# Designing a minibinder for uS11m, one mutant at a time

How can a small protein cover a surface that mixes exposed backbone, greasy side chains and charged groups? The backbone needs hydrogen-bond partners, the nonpolar patches need a matching shape, and the charges need water or an opposite charge. This site on the small ribosomal subunit protein uS11m, from leotiomyceta, presents all of these together.

The target sequence is: MTSVPTDEEINLVTSRYREEEQRHHLHIYATKHNTHVTLTKPNRDALISVSCGNIGFRKAGRGTYDAAYQLAAYVMSRIQDQGLLTQIKRLEIVYRGFGPGREAATKVLMGSEGRNIRNKIIKLTDATRLKFGGTRSPAPRRLG

The 65-residue minibinder starts as: DEEIDETLEIIIVKEGENYFFFVIHKEGDRETVEVYEVPEEDAEEGLIAAFLIFLEFERELRRQQ

The binder's first strand pairs with the target's backbone from I122 to D126. Its other strands face the target's N-terminal region, and its helix lies against the target helix bearing R102, T106 and M110. Every structure and every verdict on binding here is computed rather than measured. Each mutant is made from, and compared with, the best design so far, called the incumbent.

## The middle of the helix

Binder A50 only grazes target L124. What happens when A50G removes its methyl group? The mutation is expected to reduce affinity, so alanine stays. Glycine remains just within reach of target L124, but the binder shifts: its L55 leaves target T106, and its E9 gains a salt bridge to target R18. Glycine's flexibility may make the helix less stable.

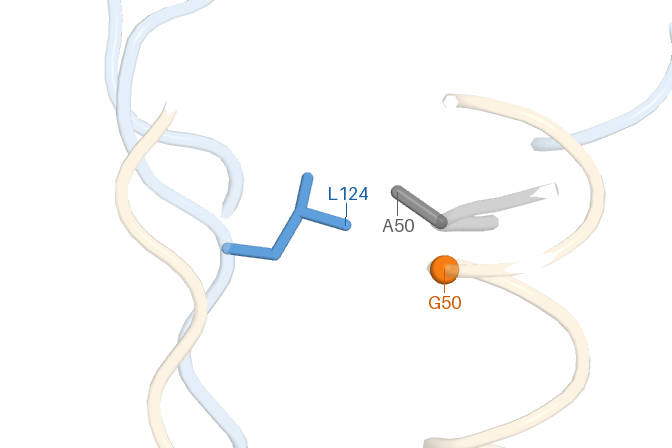
A50G beside target L124, with the old side chain in gray, the new residue in orange and target residues in blue. Here and below, any dashes link polar atoms that lie close in one sampled model; only those that persist from model to model count as bonds in the text.

Binder F54 rests against target Y95, L124, T125 and D126, with a backbone hydrogen bond to R102. How does F54I fare? It is expected to enhance affinity, and it becomes the incumbent. Isoleucine keeps the hydrogen bond and the contacts with target Y95 and L124. Although it touches less, its compact shape may let the helix sit more comfortably.

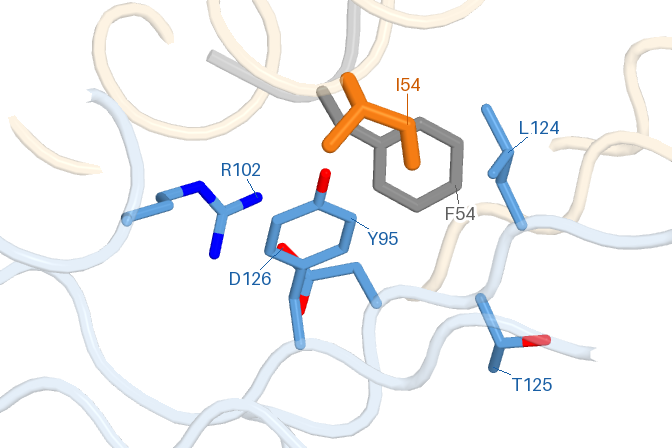
F54I with target Y95, R102, L124, T125 and D126.

Next door, binder L55 lies against target R102, E103 and T106. Does shortening it with L55V matter? Predicted affinity hardly moves, and leucine is retained. Valine still meets target E103 and T106 and makes a backbone hydrogen bond to R102, while binder L47 loses target I121. A smaller aliphatic group appears adequate here.

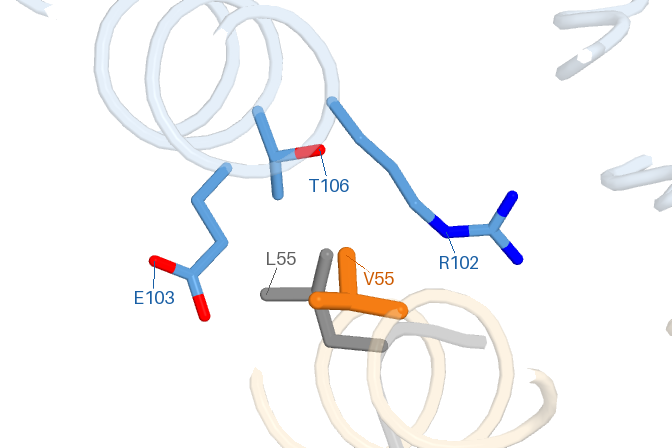
L55V with target R102, E103 and T106.

Binder E44 forms a salt bridge with target R118, and binder I54 sits on target Y95 and L124. What comes of combining E44D with I54M? Affinity is expected to stay level, so neither is kept. Aspartate finds no lasting partner, while methionine preserves isoleucine's contacts and adds target T125. The mutations may each be neutral, or they may cancel.

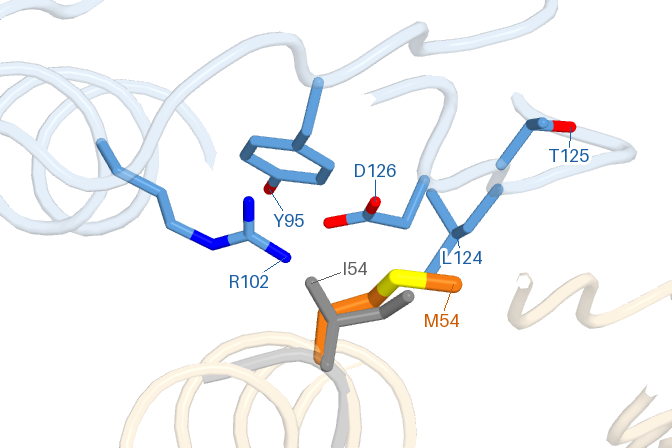
I54M with target Y95, R102, L124, T125 and D126.

## The strand edge, the loop and the helix face

Binder I11, in the first strand, touches target T14, Y17 and K123, while binder I48 leans on target M110. What if I11V and I48A trim both? The pair is expected to help, and both enter the incumbent. Valine contacts target V13, Y17 and K123, and alanine scarcely reaches M110. Binder E3 now meets target F132, and binder E9 meets target T125. Less bulk may allow better seating, though neither mutation can be credited alone.

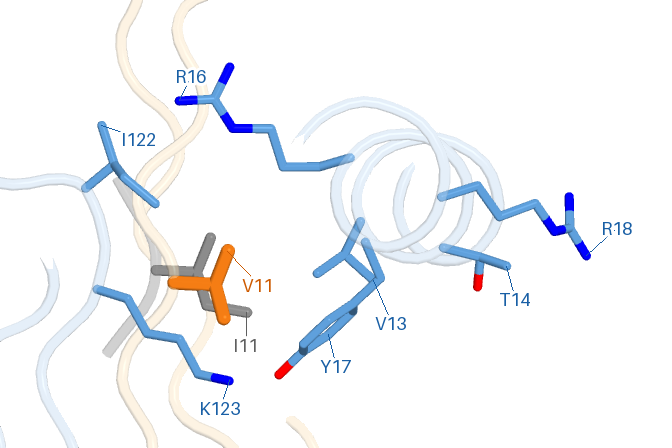
I11V among target V13, T14, R16, Y17, R18, I122 and K123.

In the binder's N-terminal loop, E3 now lies against target F132. What does reversing its charge with E3R do? No appreciable change in affinity is predicted, and the incumbent stands. Arginine holds no persistent contact, suggesting that the one with target F132 contributes little.

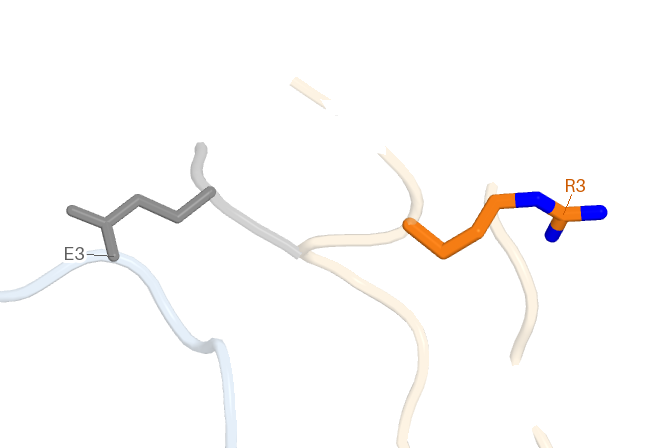
E3R, with the old binder laid onto the new pose and no target residue near enough to draw.

Binder F51 nestles among target Y95, T106, L109, M110 and L124. Binder E58 touches target F98 and forms a salt bridge with R102. How do F51D and E58Q affect the complex? They are expected to reduce affinity sharply and are discarded. The binder cannot be placed reliably, so there are no new contacts to read. A likely cause is the cost of putting a carboxylate in a nonpolar pocket, although E58Q may contribute.

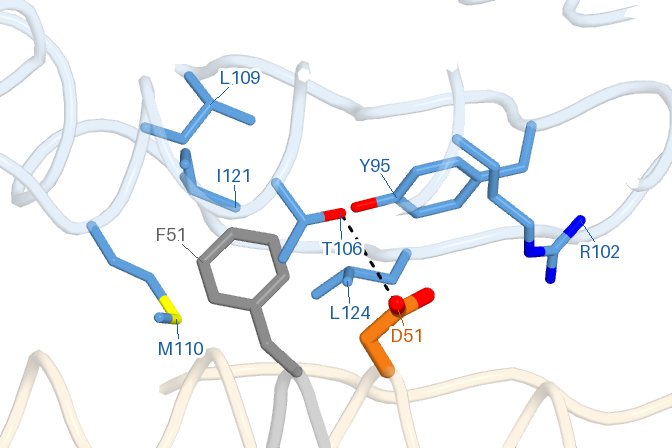
F51D with target Y95, R102, T106, L109, M110, I121 and L124.

What if F51S puts an uncharged side chain in that pocket, while E58D shortens the acid paired with target R102? This too is expected to hurt badly, and the incumbent remains. Serine only skims target T106, M110 and L124, and aspartate keeps F98 but loses R102. The binder shifts, and its I54 reaches target T125 and D126. Both mutants lack the aromatic ring, which points to an unfilled pocket without isolating that cause.

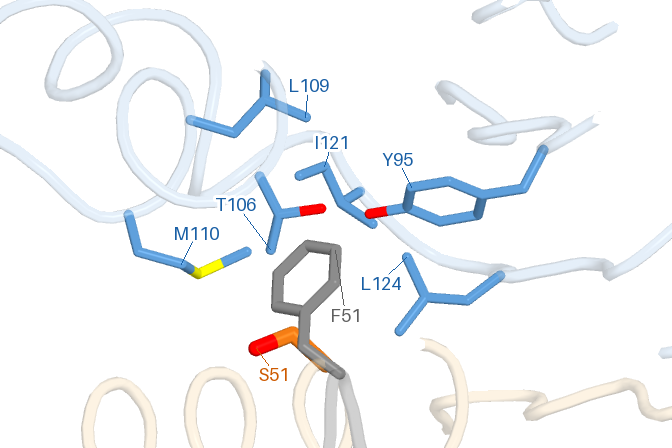
F51S with target Y95, T106, L109, M110, I121 and L124.

Back in the loop, binder E2 brushes target F132. Does restricting the backbone with E2P make a difference? It is expected neither to help nor to hurt, and is set aside. Proline has no stable contact, and binder E3 lets go of target F132, again suggesting that this tip matters little.

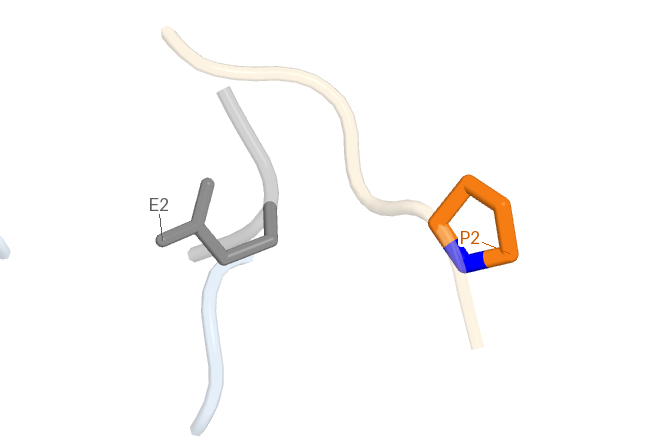
E2P, with the old binder superposed on the new pose and no target residue within drawing distance.

Binder I54 still rests on target Y95 and L124. With positions 11 and 48 now trimmed, what does I54F do? A large loss of affinity is expected, so isoleucine stays. The ring regains target T125 and D126, but binder L55 loses its packing against target R102, and binder E3 leaves target F132. Phenylalanine trails isoleucine in both backgrounds, perhaps because its rigid bulk disturbs neighbouring contacts.

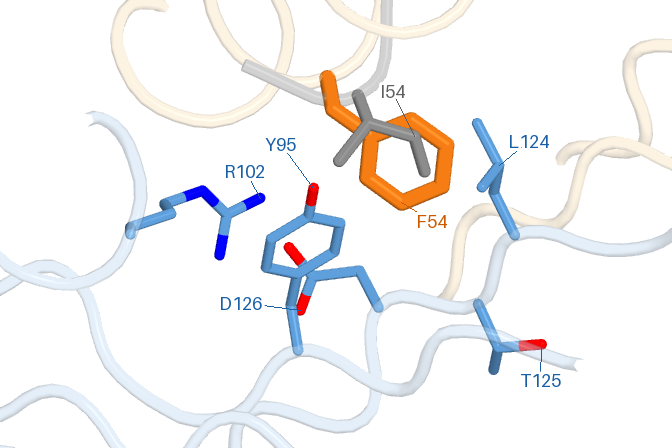
I54F with target Y95, R102, L124, T125 and D126.

Binder L8 makes a backbone-to-backbone hydrogen bond with target D126. What follows from changing its side chain with L8H? The mutation is expected to hurt and is dropped. The hydrogen bond survives, and only binder E3's contact with target F132 disappears. That loss is tolerated in other mutants, so the contacts do not explain this result.

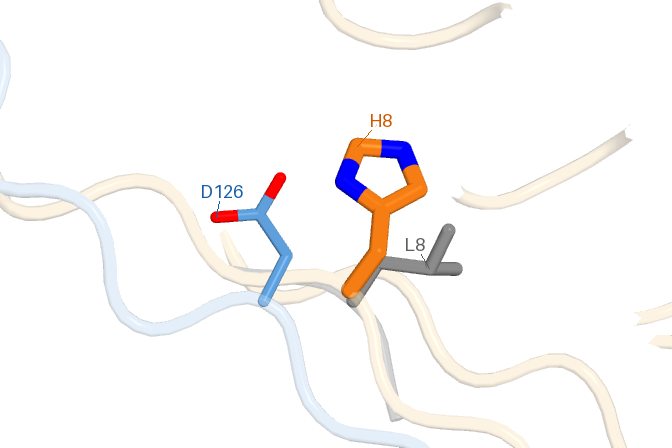
L8H beside target D126.

Binder A48 is barely within reach of target M110, and binder E58 engages target F98 and R102. How does the greasier combination of A48V and E58L compare? It is expected to leave affinity about where it is, and is not adopted. Valine restores packing against target M110, and leucine touches F98 and L130. Binder I54 gains target T125 and D126. The salt bridge to target R102 seems dispensable, or else the new packing compensates.

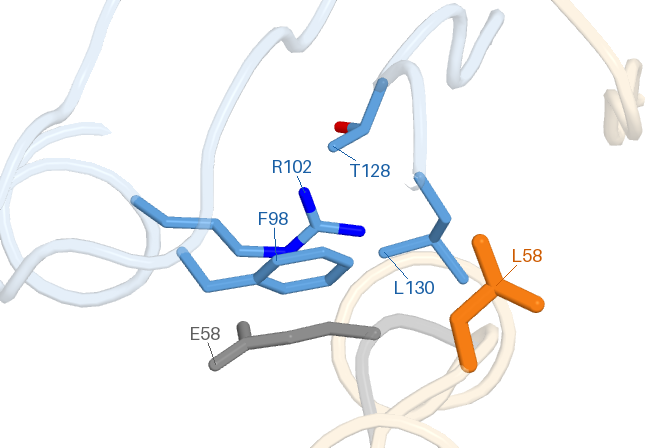
E58L with target F98, R102, T128 and L130.

## Across the sheet and along the helix

Binder E3 contacts target F132, and binder E34, in the third strand, lightly touches target S3 and P5. What is the effect of E3N with E34P? Modelled affinity is essentially unchanged, as is the incumbent. Asparagine grazes target K131, proline has no regular partner, and binder F22 and V35 part from target E9. These peripheral contacts appear to carry little weight.

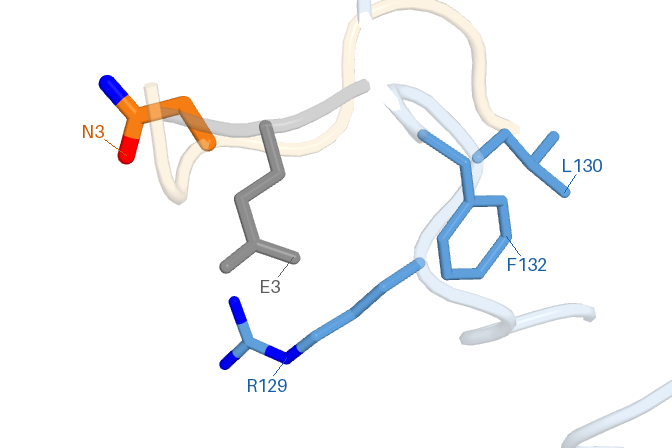
E3N with target R129, L130 and F132.

Binder I4 has no consistent contact, whereas binder L55 lies on target R102 and E103. How do I4L and L55W work out together? They are expected to reduce affinity, and neither is kept. Binder L4 finds target L130, but tryptophan hardly meets target R102, and binder I54 loses its hydrogen bond to that arginine. The indole may be too large for this spot, though its effect is not isolated.

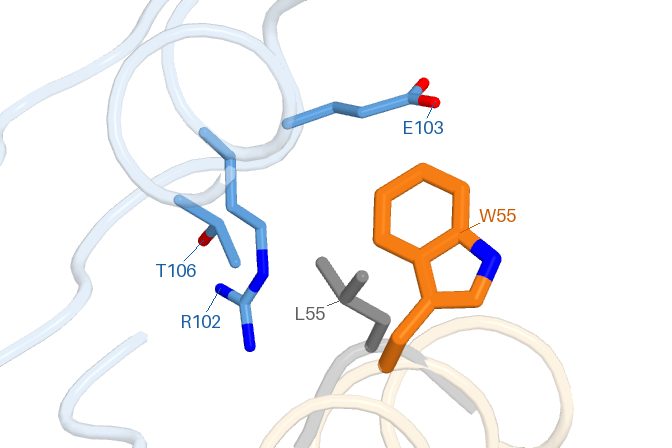
L55W with target R102, E103 and T106.

Binder V13 touches target L12 and R16, while binder L47 fits against target M110, R118 and I121. What about V13W with L47I? This mutant is expected to hurt binding, leaving the incumbent in place. Tryptophan contacts target V13 and R16, and isoleucine retains only target R118. Binder E15 and F20 both lose target L12. Either crowding on the strand or poorer reach from the helix could be responsible.

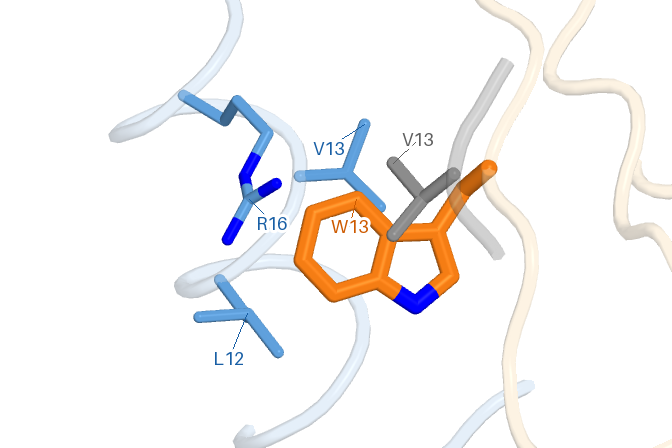
Binder mutation V13W with target L12, V13 and R16.

Binder V11 meets target V13, Y17 and K123, and binder E58 still engages target F98 and R102. What happens when V11L enlarges one and E58A shrinks the other? Affinity is expected to hold steady, and the pair is passed over. Leucine adds target R16, alanine touches target R102 without a salt bridge, and binder E15 and F20 lose target L12. Unless opposing effects cancel, both positions allow some variation.

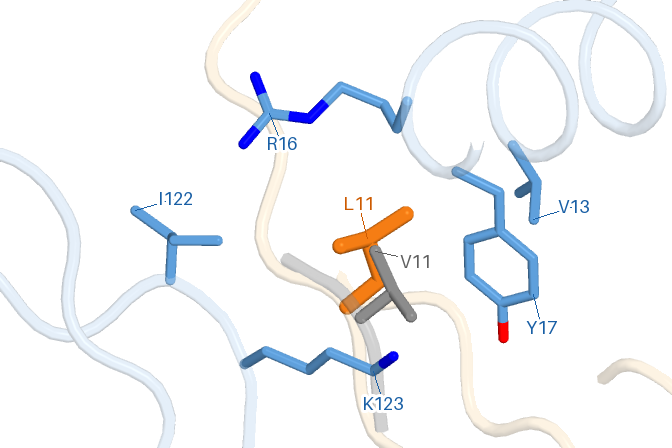
V11L with target V13, R16, Y17, I122 and K123.

Binder L8 pairs with the backbone of target D126, and binder L55 covers target R102 and E103. What do L8Q and L55G bring? Lower affinity is expected, so both leucines stay. Glutamine preserves the backbone bond, but glycine makes only glancing contact with target F98, R102 and D126. Binder F57 loses target D126 as binder I54 gains it. Lost packing or a looser helix could explain this, and the L8H result makes position 8 a suspect too.

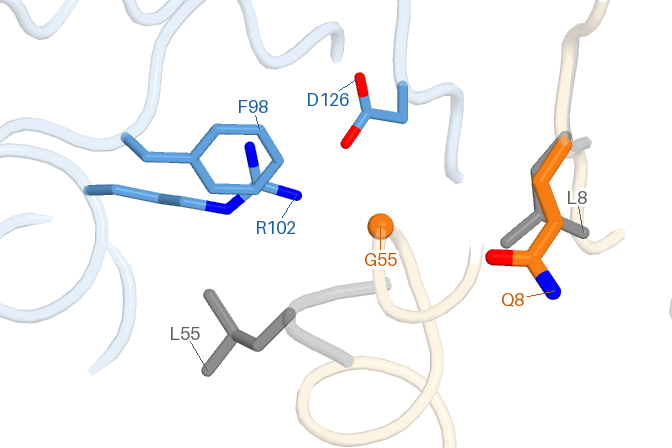
L55G and L8Q, with the old binder laid onto the new pose beside target F98, R102 and D126.

Binder E44 and E58 form salt bridges with target R118 and R102, respectively. How does E44D fare alongside E58G? Together they are expected to enhance affinity, and both join the incumbent. Aspartate holds the bridge to target R118 this time, while glycine only brushes F98, R102 and D126. Binder I54 gains target T125 and D126, and binder I12 gains target I121. Removing a side chain may let the helix settle, but those gains also occur in mutants that do not improve, and neither mutation is tested alone.

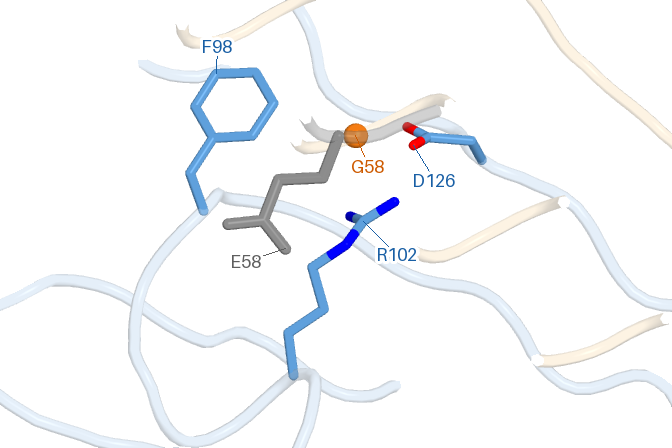
E58G with target F98, R102 and D126.

## The whole interface

The best design carries I11V, E44D, I48A, F54I and E58G, which together are expected to enhance affinity greatly over the start.

Its sequence is: DEEIDETLEIVIVKEGENYFFFVIHKEGDRETVEVYEVPEEDADEGLAAAFLIILEFGRELRRQQ

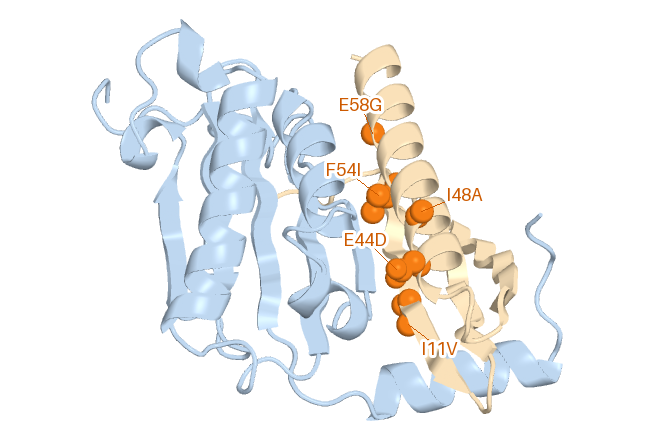
The final complex, with the target in pale blue, the binder in pale orange and the side chains that differ from the start as orange spheres.

What does this target want from a binder? The predictions favor a paired strand beside a closely fitted helix. Binder L8, I10 and I12 make backbone hydrogen bonds with target D126, L124 and I122, while nonpolar binder V11, V13, F20 and F22 cover the target's N-terminal helix.

On the binder's helix, the predictions favor phenylalanine at 51 for the pocket around target Y95, L109 and M110, flanked by medium aliphatic side chains: leucine at 47, isoleucine or perhaps methionine at 54, and leucine or valine at 55. An acid at 44 faces target R118. Small residues suit binder positions 11, 48 and 58, though that evidence comes from paired mutations, and positions 2 and 3 are permissive.

The predictions argue against glycine at binder position 50, phenylalanine at 54 and histidine at 8. With less certainty about individual causes, they also disfavor small polar or charged residues at 51, tryptophan or glycine at 55, and V13W combined with L47I. Around the aromatic anchor, they favor a side chain that fits over one that simply touches more of the target.